Engineer: An arginine on a strand, near a tyrosine and a tryptophan, marks this site on Arabidopsis thaliana early nodulin-like protein 19.

The target is: KKYLVGDKKFWNPNINYTLWAQGKHFYVGDWLYFVFYRDQHNILEVNKADYEKCISNRPIRNYTRGAGRDIVPLYETRRYYLLDGRGGCVQGMKLDVLVETPPPPPPFTPPPPAQ

The starting nanobody is: QVQLQESGGGLVQPGSSLRLSCAASGFTFDEYLMHWVRQAPGKGPEWVSIITPLSTIINYATSVKGRFSISRDNPSKTLYLQMNSLRPEDSAVYYCAREDPDTVFESDNDVDFPYRGQGTQVTVSS

A model of the two together, with the target as the first chain:
């Protein structure tokens, strides 16, 4: 499933992305979709400590490709810490998601392969 | 049925302006991100521009930024591309495209949209 981060508010300052993420379940094979002004923002993955302090100079990965429409594929069962490294993080442009294994299918269907 | 119909292309001289229109029907136009893409003869397709449902975020390919302007009129279900200072390298068939919620983009120039129109030809020649 593709999640449009921020819904109709997109990736912008002064938006509560923790609230946006509440009630959502992210599974391996899902991806996050970010839309933003290409000249103002980016989308970086960082470790937890850097996420909490909005440190962006040593990202694990830069997902920004330049068109202002970027995806973060969720390939691993872990927590991802994502932020804007161009000043937006301190204005709330940060998102923390826990990625889980999908629940088993109904009893008449075999479980999916292990991740 | 999702339908998109482009119009407004033509044969013009370098430096001219054209305004392309895209009439949409068969879906809730004001809920979708929309794109312009173009394809020149003998070349792969090229992404041109994106506009959000309420026009709050707009981006352009570097090759057209400052010359082209995307807009939409949601009540009339119409997407527009104003093209100024046209150059011979802008010659292409131009398509409007609806972004499918399930579409996965592999690169910045990923232009494989299942919902696009038949296109309108723009030819810029001296």
């Amino acid at each position: 499933k593709k999640y449009l981060v921020g819904d109709k508010k997109f990736w912008n300052p002064n938006i509560n992305y923790t609230l946006w993420a509440q009630g959502k379940h992210f599974y391996v094979g899902d991806w996050l979709y970010f839309v933003f002004y290409r000249d103002q923002h980016n989308i970086l993955e960082v470790n937890k400590a850097d996420y909490e302090k909005c440190i962006s100079n040593r990202p694990i990965r830069n997902y920004t490709r330049g068109a202002g429409r970027d995806i973060v594929p969720l390939y691993e069962t872990r927590r991802y810490y994502l932020l804007d490294g161009r000043g937006g993080c301190v204005q709330g442009m940060k998102l923390d998601v826990l990625v889980e294994t999908p629940p088993p299918p109904p009893p008449f269907t075999p479980p999916p392969p292990a991740q | 049925q999702v339908q998109l119909q482009e119009s407004g292309g033509g044969l013009v001289q370098p430096g001219s302006s054209l305004r392309l229109s895209c009439a949409a029907s068969g879906f809730t136009f004001d809920e979708y991100l929309m794109h312009w893409v173009r394809q020149a003869p003998g070349k792969g397709p090229e992404w041109v521009s994106i506009i959000t449902p309420l026009s709050t975020i707009i981006n352009y390919a570097t090759s057209v930024k400052g010359r082209f302007s995307i807009s939409r009129d949601n009540p009339s279900k119409t997407l527009y591309l104003q093209m100024n200072s046209l150059r011979p390298e802008d010659s292409a068939v131009y398509y409007c495209a609806r972004e499918d919620p399930d579409t996965v983009f592999e690169s910045d120039n990923d232009v494989d949209f299942p919902y696009r129109g038949q296109g309108t030809q723009v030819t810029v020649s001296s």

Analyst: That arginine is target R69. Numbering is sequential along each chain, with no antibody scheme. Every structure and outcome here comes from computational prediction, not from an assay.

Engineer: Binder D108, in CDR3, touches target R65 and A67, makes a backbone hydrogen bond with R69 and sits near the like-charged D70. What does D108E do?

Analyst: It is predicted to be tolerated, ranking about the same, so the parent sequence, our best so far, stays. E108 keeps the R69 bond and escapes D70 but leaves R65 and A67, changes that may cancel.

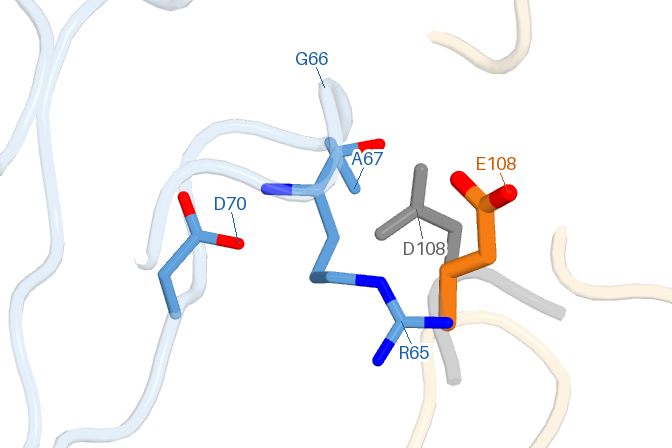
D108E beside target R65, G66, A67 and D70, with the old side chain gray, the new one orange and target residues blue. The close-ups each come from a single predicted structure, whose polar contacts are dashed; the description keeps to bonds found in a majority of the models.

Engineer: What about I50Y, T56M, N59F and E99K together? I50 rests against target R69, T56 has a backbone hydrogen bond with Y37, and N59 bonds to the backbone of F36, R38 and A67. E99 engages target K2 and Y33.

Analyst: This mutant is expected to be a far weaker binder, and has no reliable placement. Phenylalanine cannot make asparagine's side-chain hydrogen bonds, and lysine may repel K2, but neither effect is isolated.

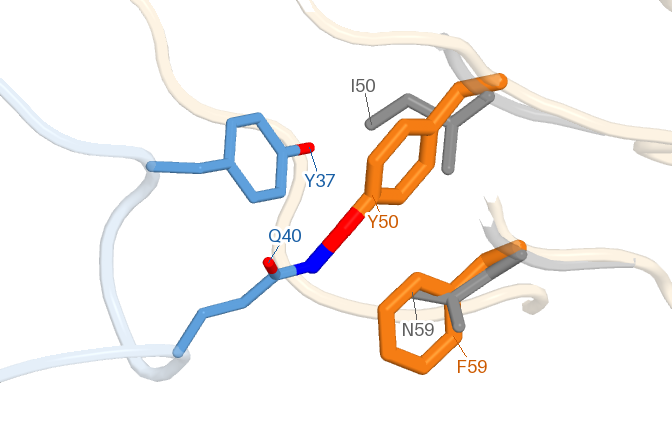
N59F and I50Y near target Y37 and Q40, with the old binder laid onto the new pose.

Engineer: And P101F with V104I? P101 has a backbone hydrogen bond with target K2, and V104 touches W31.

Analyst: The pair ranks worse. Its pose is uncertain, so contacts cannot explain why.

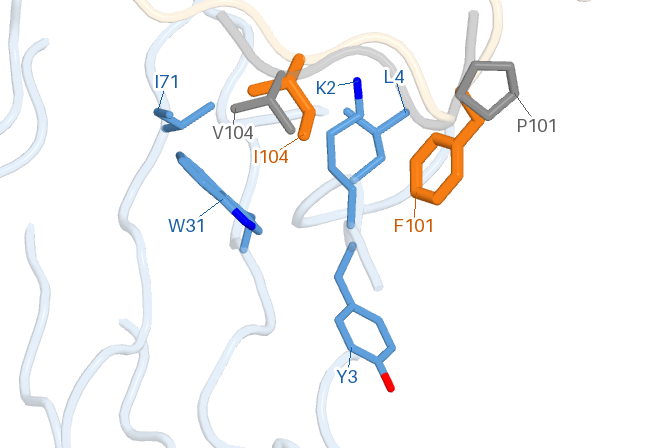
P101F and V104I with target K2, Y3, L4, W31 and I71.

Engineer: Take F29I, I57M, V104P and F105A. F29 has no steady contact, I57 nestles among target F10, V35, F36 and Y37, V104 meets W31, and F105 lies against Y33 and R69.

Analyst: Together they are predicted to diminish binding, leaving no dependable pose. Losing the branched I57 or the F105 ring could cost nonpolar contact, though the mutations cannot be separated.

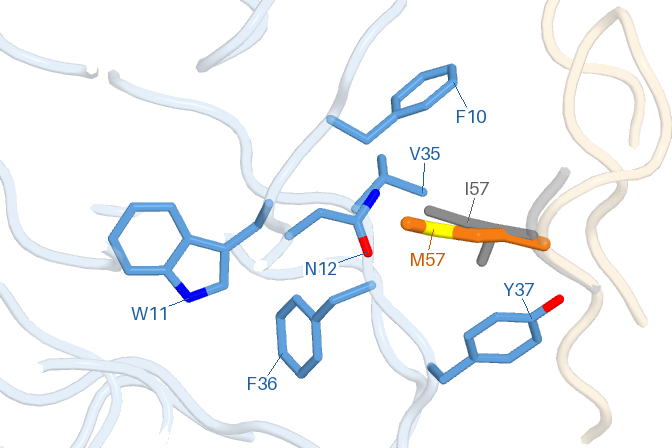
I57M among target F10, W11, N12, V35, F36 and Y37.

Engineer: How about T52S, T103S, V104P and S107D? T52 touches target F10, T103 has a backbone bond with K2, V104 meets W31, and S107 grazes R65 and R69.

Analyst: The mutant is predicted to bind more weakly. S52 keeps F10, S103 only brushes K2, P104 makes a backbone bond with W31, and D107 reaches target I71. Binder I50 and F105 both lose R69, and F105 also loses Y33, which may outweigh the gains.

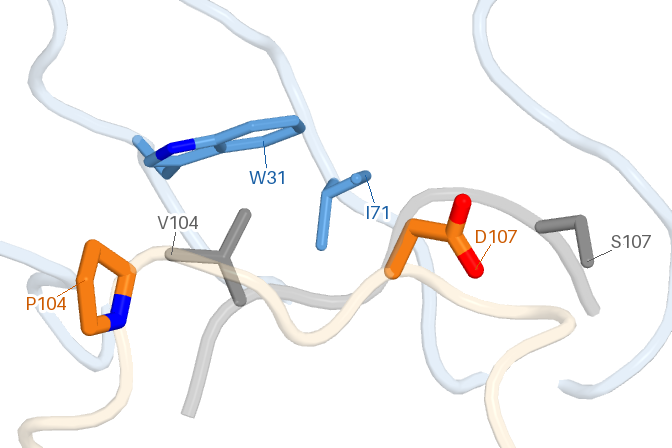
S107D and V104P with target W31 and I71, the old binder laid onto the new pose.

Engineer: Consider T56S, P101F, D108E and V111F. T56 and P101 have backbone bonds with target Y37 and K2, D108 contacts R65, A67 and R69, and V111 has no steady partner.

Analyst: This ranks far better and becomes the parent sequence. S56 and F101 keep those backbone bonds, while the new ring at 101 covers target Y33, R69 and I71. E108 forms a salt bridge with R38 and touches G66, and F111 meets A67. Binder E99 trades K2 and Y33 for R69. Added burial and charge pairing probably help, but context matters: D108E alone is neutral, and P101F with V104I ranks worse.

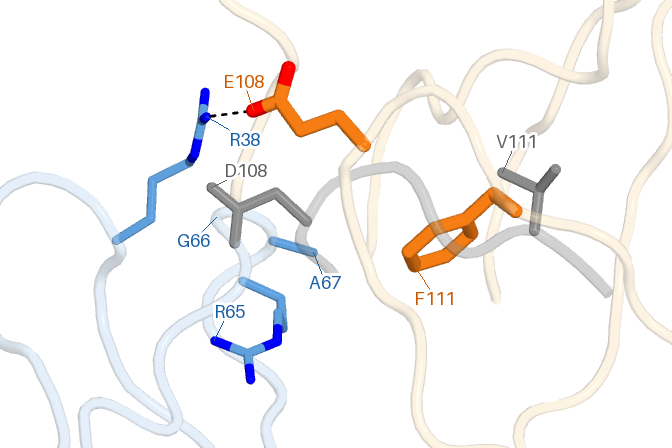
D108E and V111F with target R38, R65, G66 and A67, the old binder laid onto the new pose.

Engineer: Binder E99 now leans on target R69 and forms a salt bridge with it. What does E99D do?

Analyst: It is predicted to boost binding slightly, and is carried forward. D99 keeps the bridge without the packing, so a shorter acid apparently suffices.

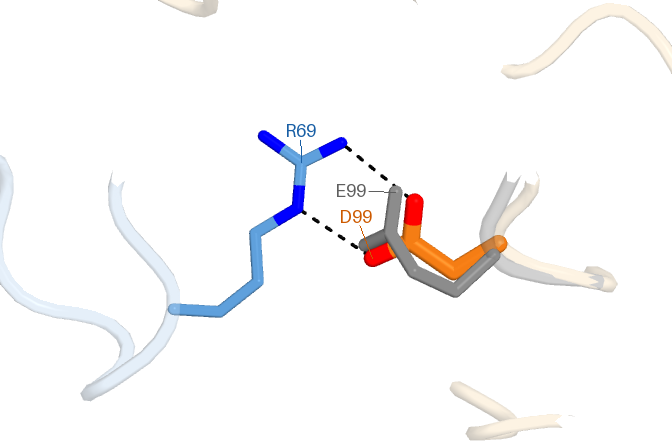
E99D beside target R69.

Engineer: And I58E, in CDR2, where isoleucine only skims target Y37?

Analyst: That is predicted to be damaging. E58 also skims Y37, and binder E108 loses its contact with G66. These small changes do not really explain the result.

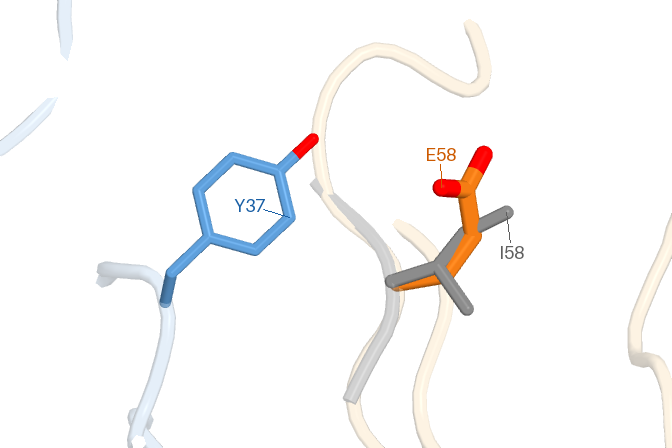
I58E beside target Y37.

Engineer: What about E108D? The glutamate pairs with target R38 and touches G66.

Analyst: The mutant is expected to be a weaker binder. D108 has no steady contact, binder E106 loses its salt bridge with target R65, and F111 leaves A67. Glutamate's reach seems useful in this parent sequence, although it makes no clear difference in the starting one.

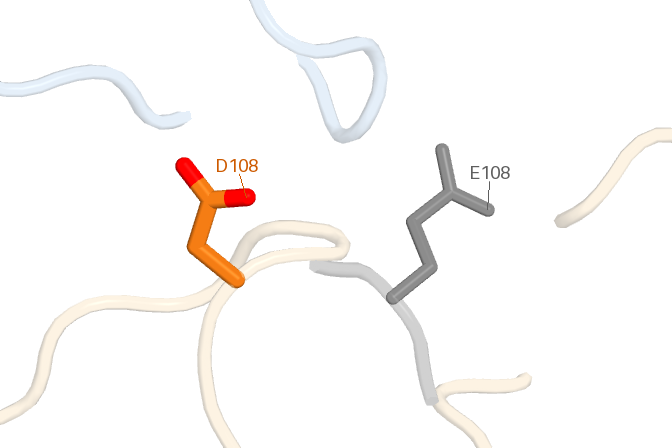
E108D, with the old binder laid onto the new pose and no target residue near enough to draw.

Engineer: Now I57N, D102I, T103N and F105D. I57 sits among target F10, V35, F36 and Y37, D102 grazes K2 and W31, T103 has a backbone bond with R69, and F105 rests on R69.

Analyst: This set ranks far worse, with no trustworthy pose. Polar replacements at 57 and 105 plausibly spoil nonpolar contacts, but no single mutation can be blamed.

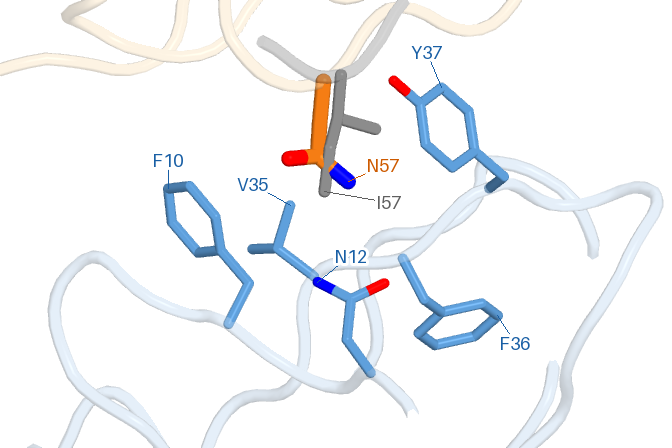
I57N among target F10, N12, V35, F36 and Y37.

Engineer: What of V104I with S107D? V104 touches target W31 and I71, while S107 has no steady partner.

Analyst: The mutant is predicted to bind slightly more tightly and becomes the parent sequence. I104 keeps both contacts and adds target P73, while D107 stays unengaged. The extra carbon is the likelier cause, though it is not isolated, and V104I ranks worse alongside P101F in the starting sequence.

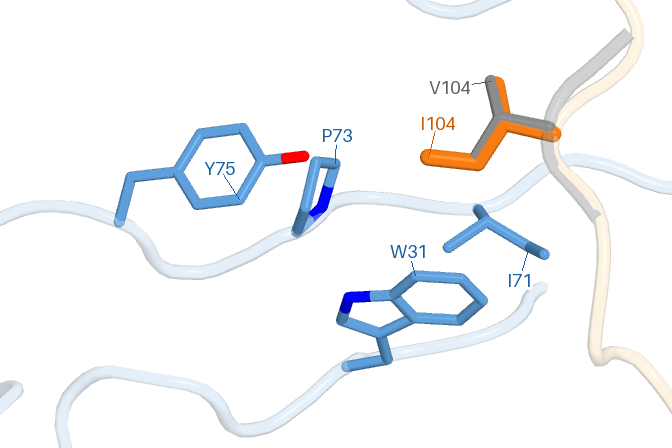
V104I with target W31, I71, P73 and Y75.

Engineer: Take S56G, I58K, F101P and E108D. S56 has its backbone bond with target Y37, which I58 skims. F101 covers Y33, V35, R69 and I71, and E108 engages R38 and G66.

Analyst: They are predicted to diminish binding greatly. G56 and K58 keep the old contacts, and D108 does bridge to R38 here, though without G66. P101 only grazes its neighbours, while binder I104 loses P73 and E106 loses R65. A loosened CDR3 is a plausible cause.

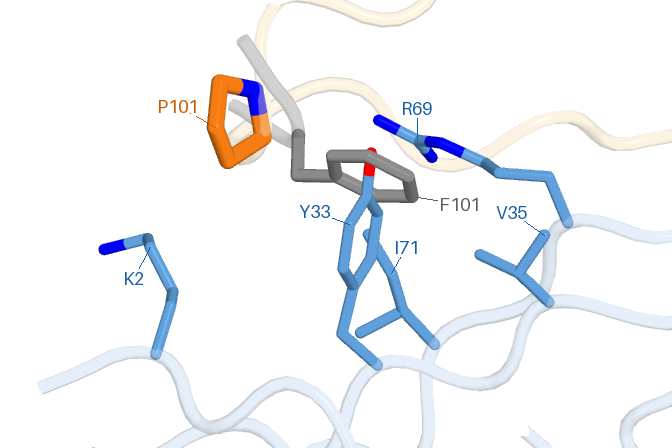
F101P with target K2, Y33, V35, R69 and I71.

Engineer: And T52Y with S56L? T52 touches target F10, and S56 has that backbone bond with Y37.

Analyst: This is expected to be a far weaker binder, and its placement is unresolved. One or both larger side chains may crowd CDR2 against the target.

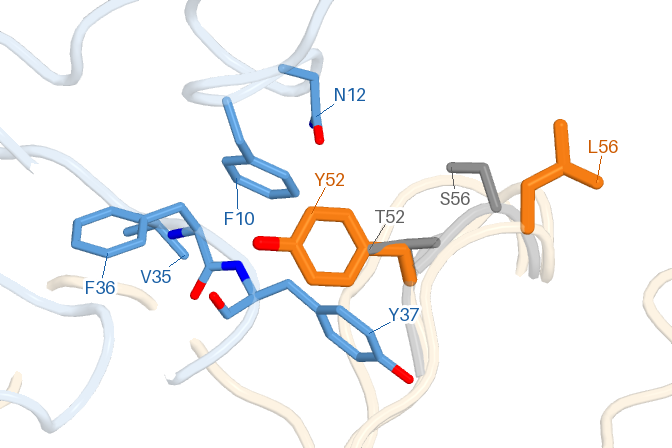
T52Y and S56L with target F10, N12, V35, F36 and Y37, the old binder laid onto the new pose.

Engineer: What does F101P do alone, given the ring's contacts with target Y33, V35, R69 and I71?

Analyst: It ranks worse. P101 touches K2 and Y33, while binder I104 loses P73 and F105 loses R69. New contacts, including binder D99 with Y33, do not compensate. In this setting the ring probably both covers the strands and positions its own loop.

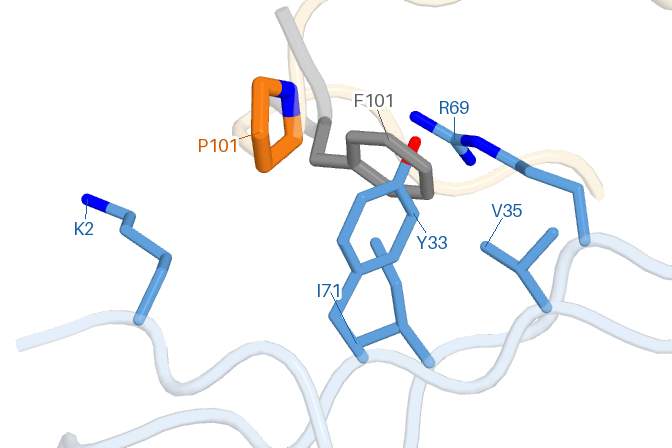
F101P alone, with target K2, Y33, V35, R69 and I71.

Engineer: Which design is best overall?

Analyst: The one carrying T56S, E99D, P101F, V104I, S107D, D108E and V111F. It ranks far better than the start, with a confidently predicted interface.

Its sequence is: QVQLQESGGGLVQPGSSLRLSCAASGFTFDEYLMHWVRQAPGKGPEWVSIITPLSSIINYATSVKGRFSISRDNPSKTLYLQMNSLRPEDSAVYYCARDDFDTIFEDENDFDFPYRGQGTQVTVSS

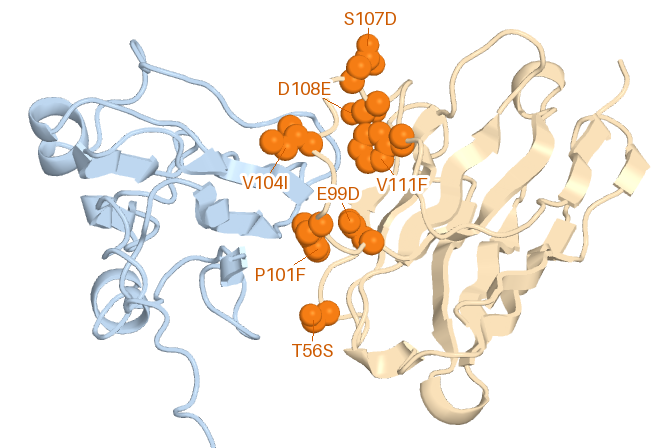
The whole final complex, with the target pale blue, the binder pale orange and side chains that differ from the start as orange spheres.

Engineer: What does this target want from a binder?

Analyst: The predictions favor a CDR3 that combines nonpolar cover with acids. Binder F101 and I104 cover target W31, Y33, V35, I71 and P73, F105 rests on R69, and F111 on A67. Binder D99, D102, E106 and E108 pair with target R69, K2, R65 and R38 respectively, with a slight preference for the shorter acid at 99 and a clearer one for the longer at 108.

In CDR2 they favor keeping small residues at 52 and 56, isoleucine at 57 and 58, and N59 for bonding to the target backbone, though most of that evidence comes from combined mutations. They argue against bulk at 52 and 56 together, glutamate at 58, restoring proline at 101, and sets that make 57 and 105 polar.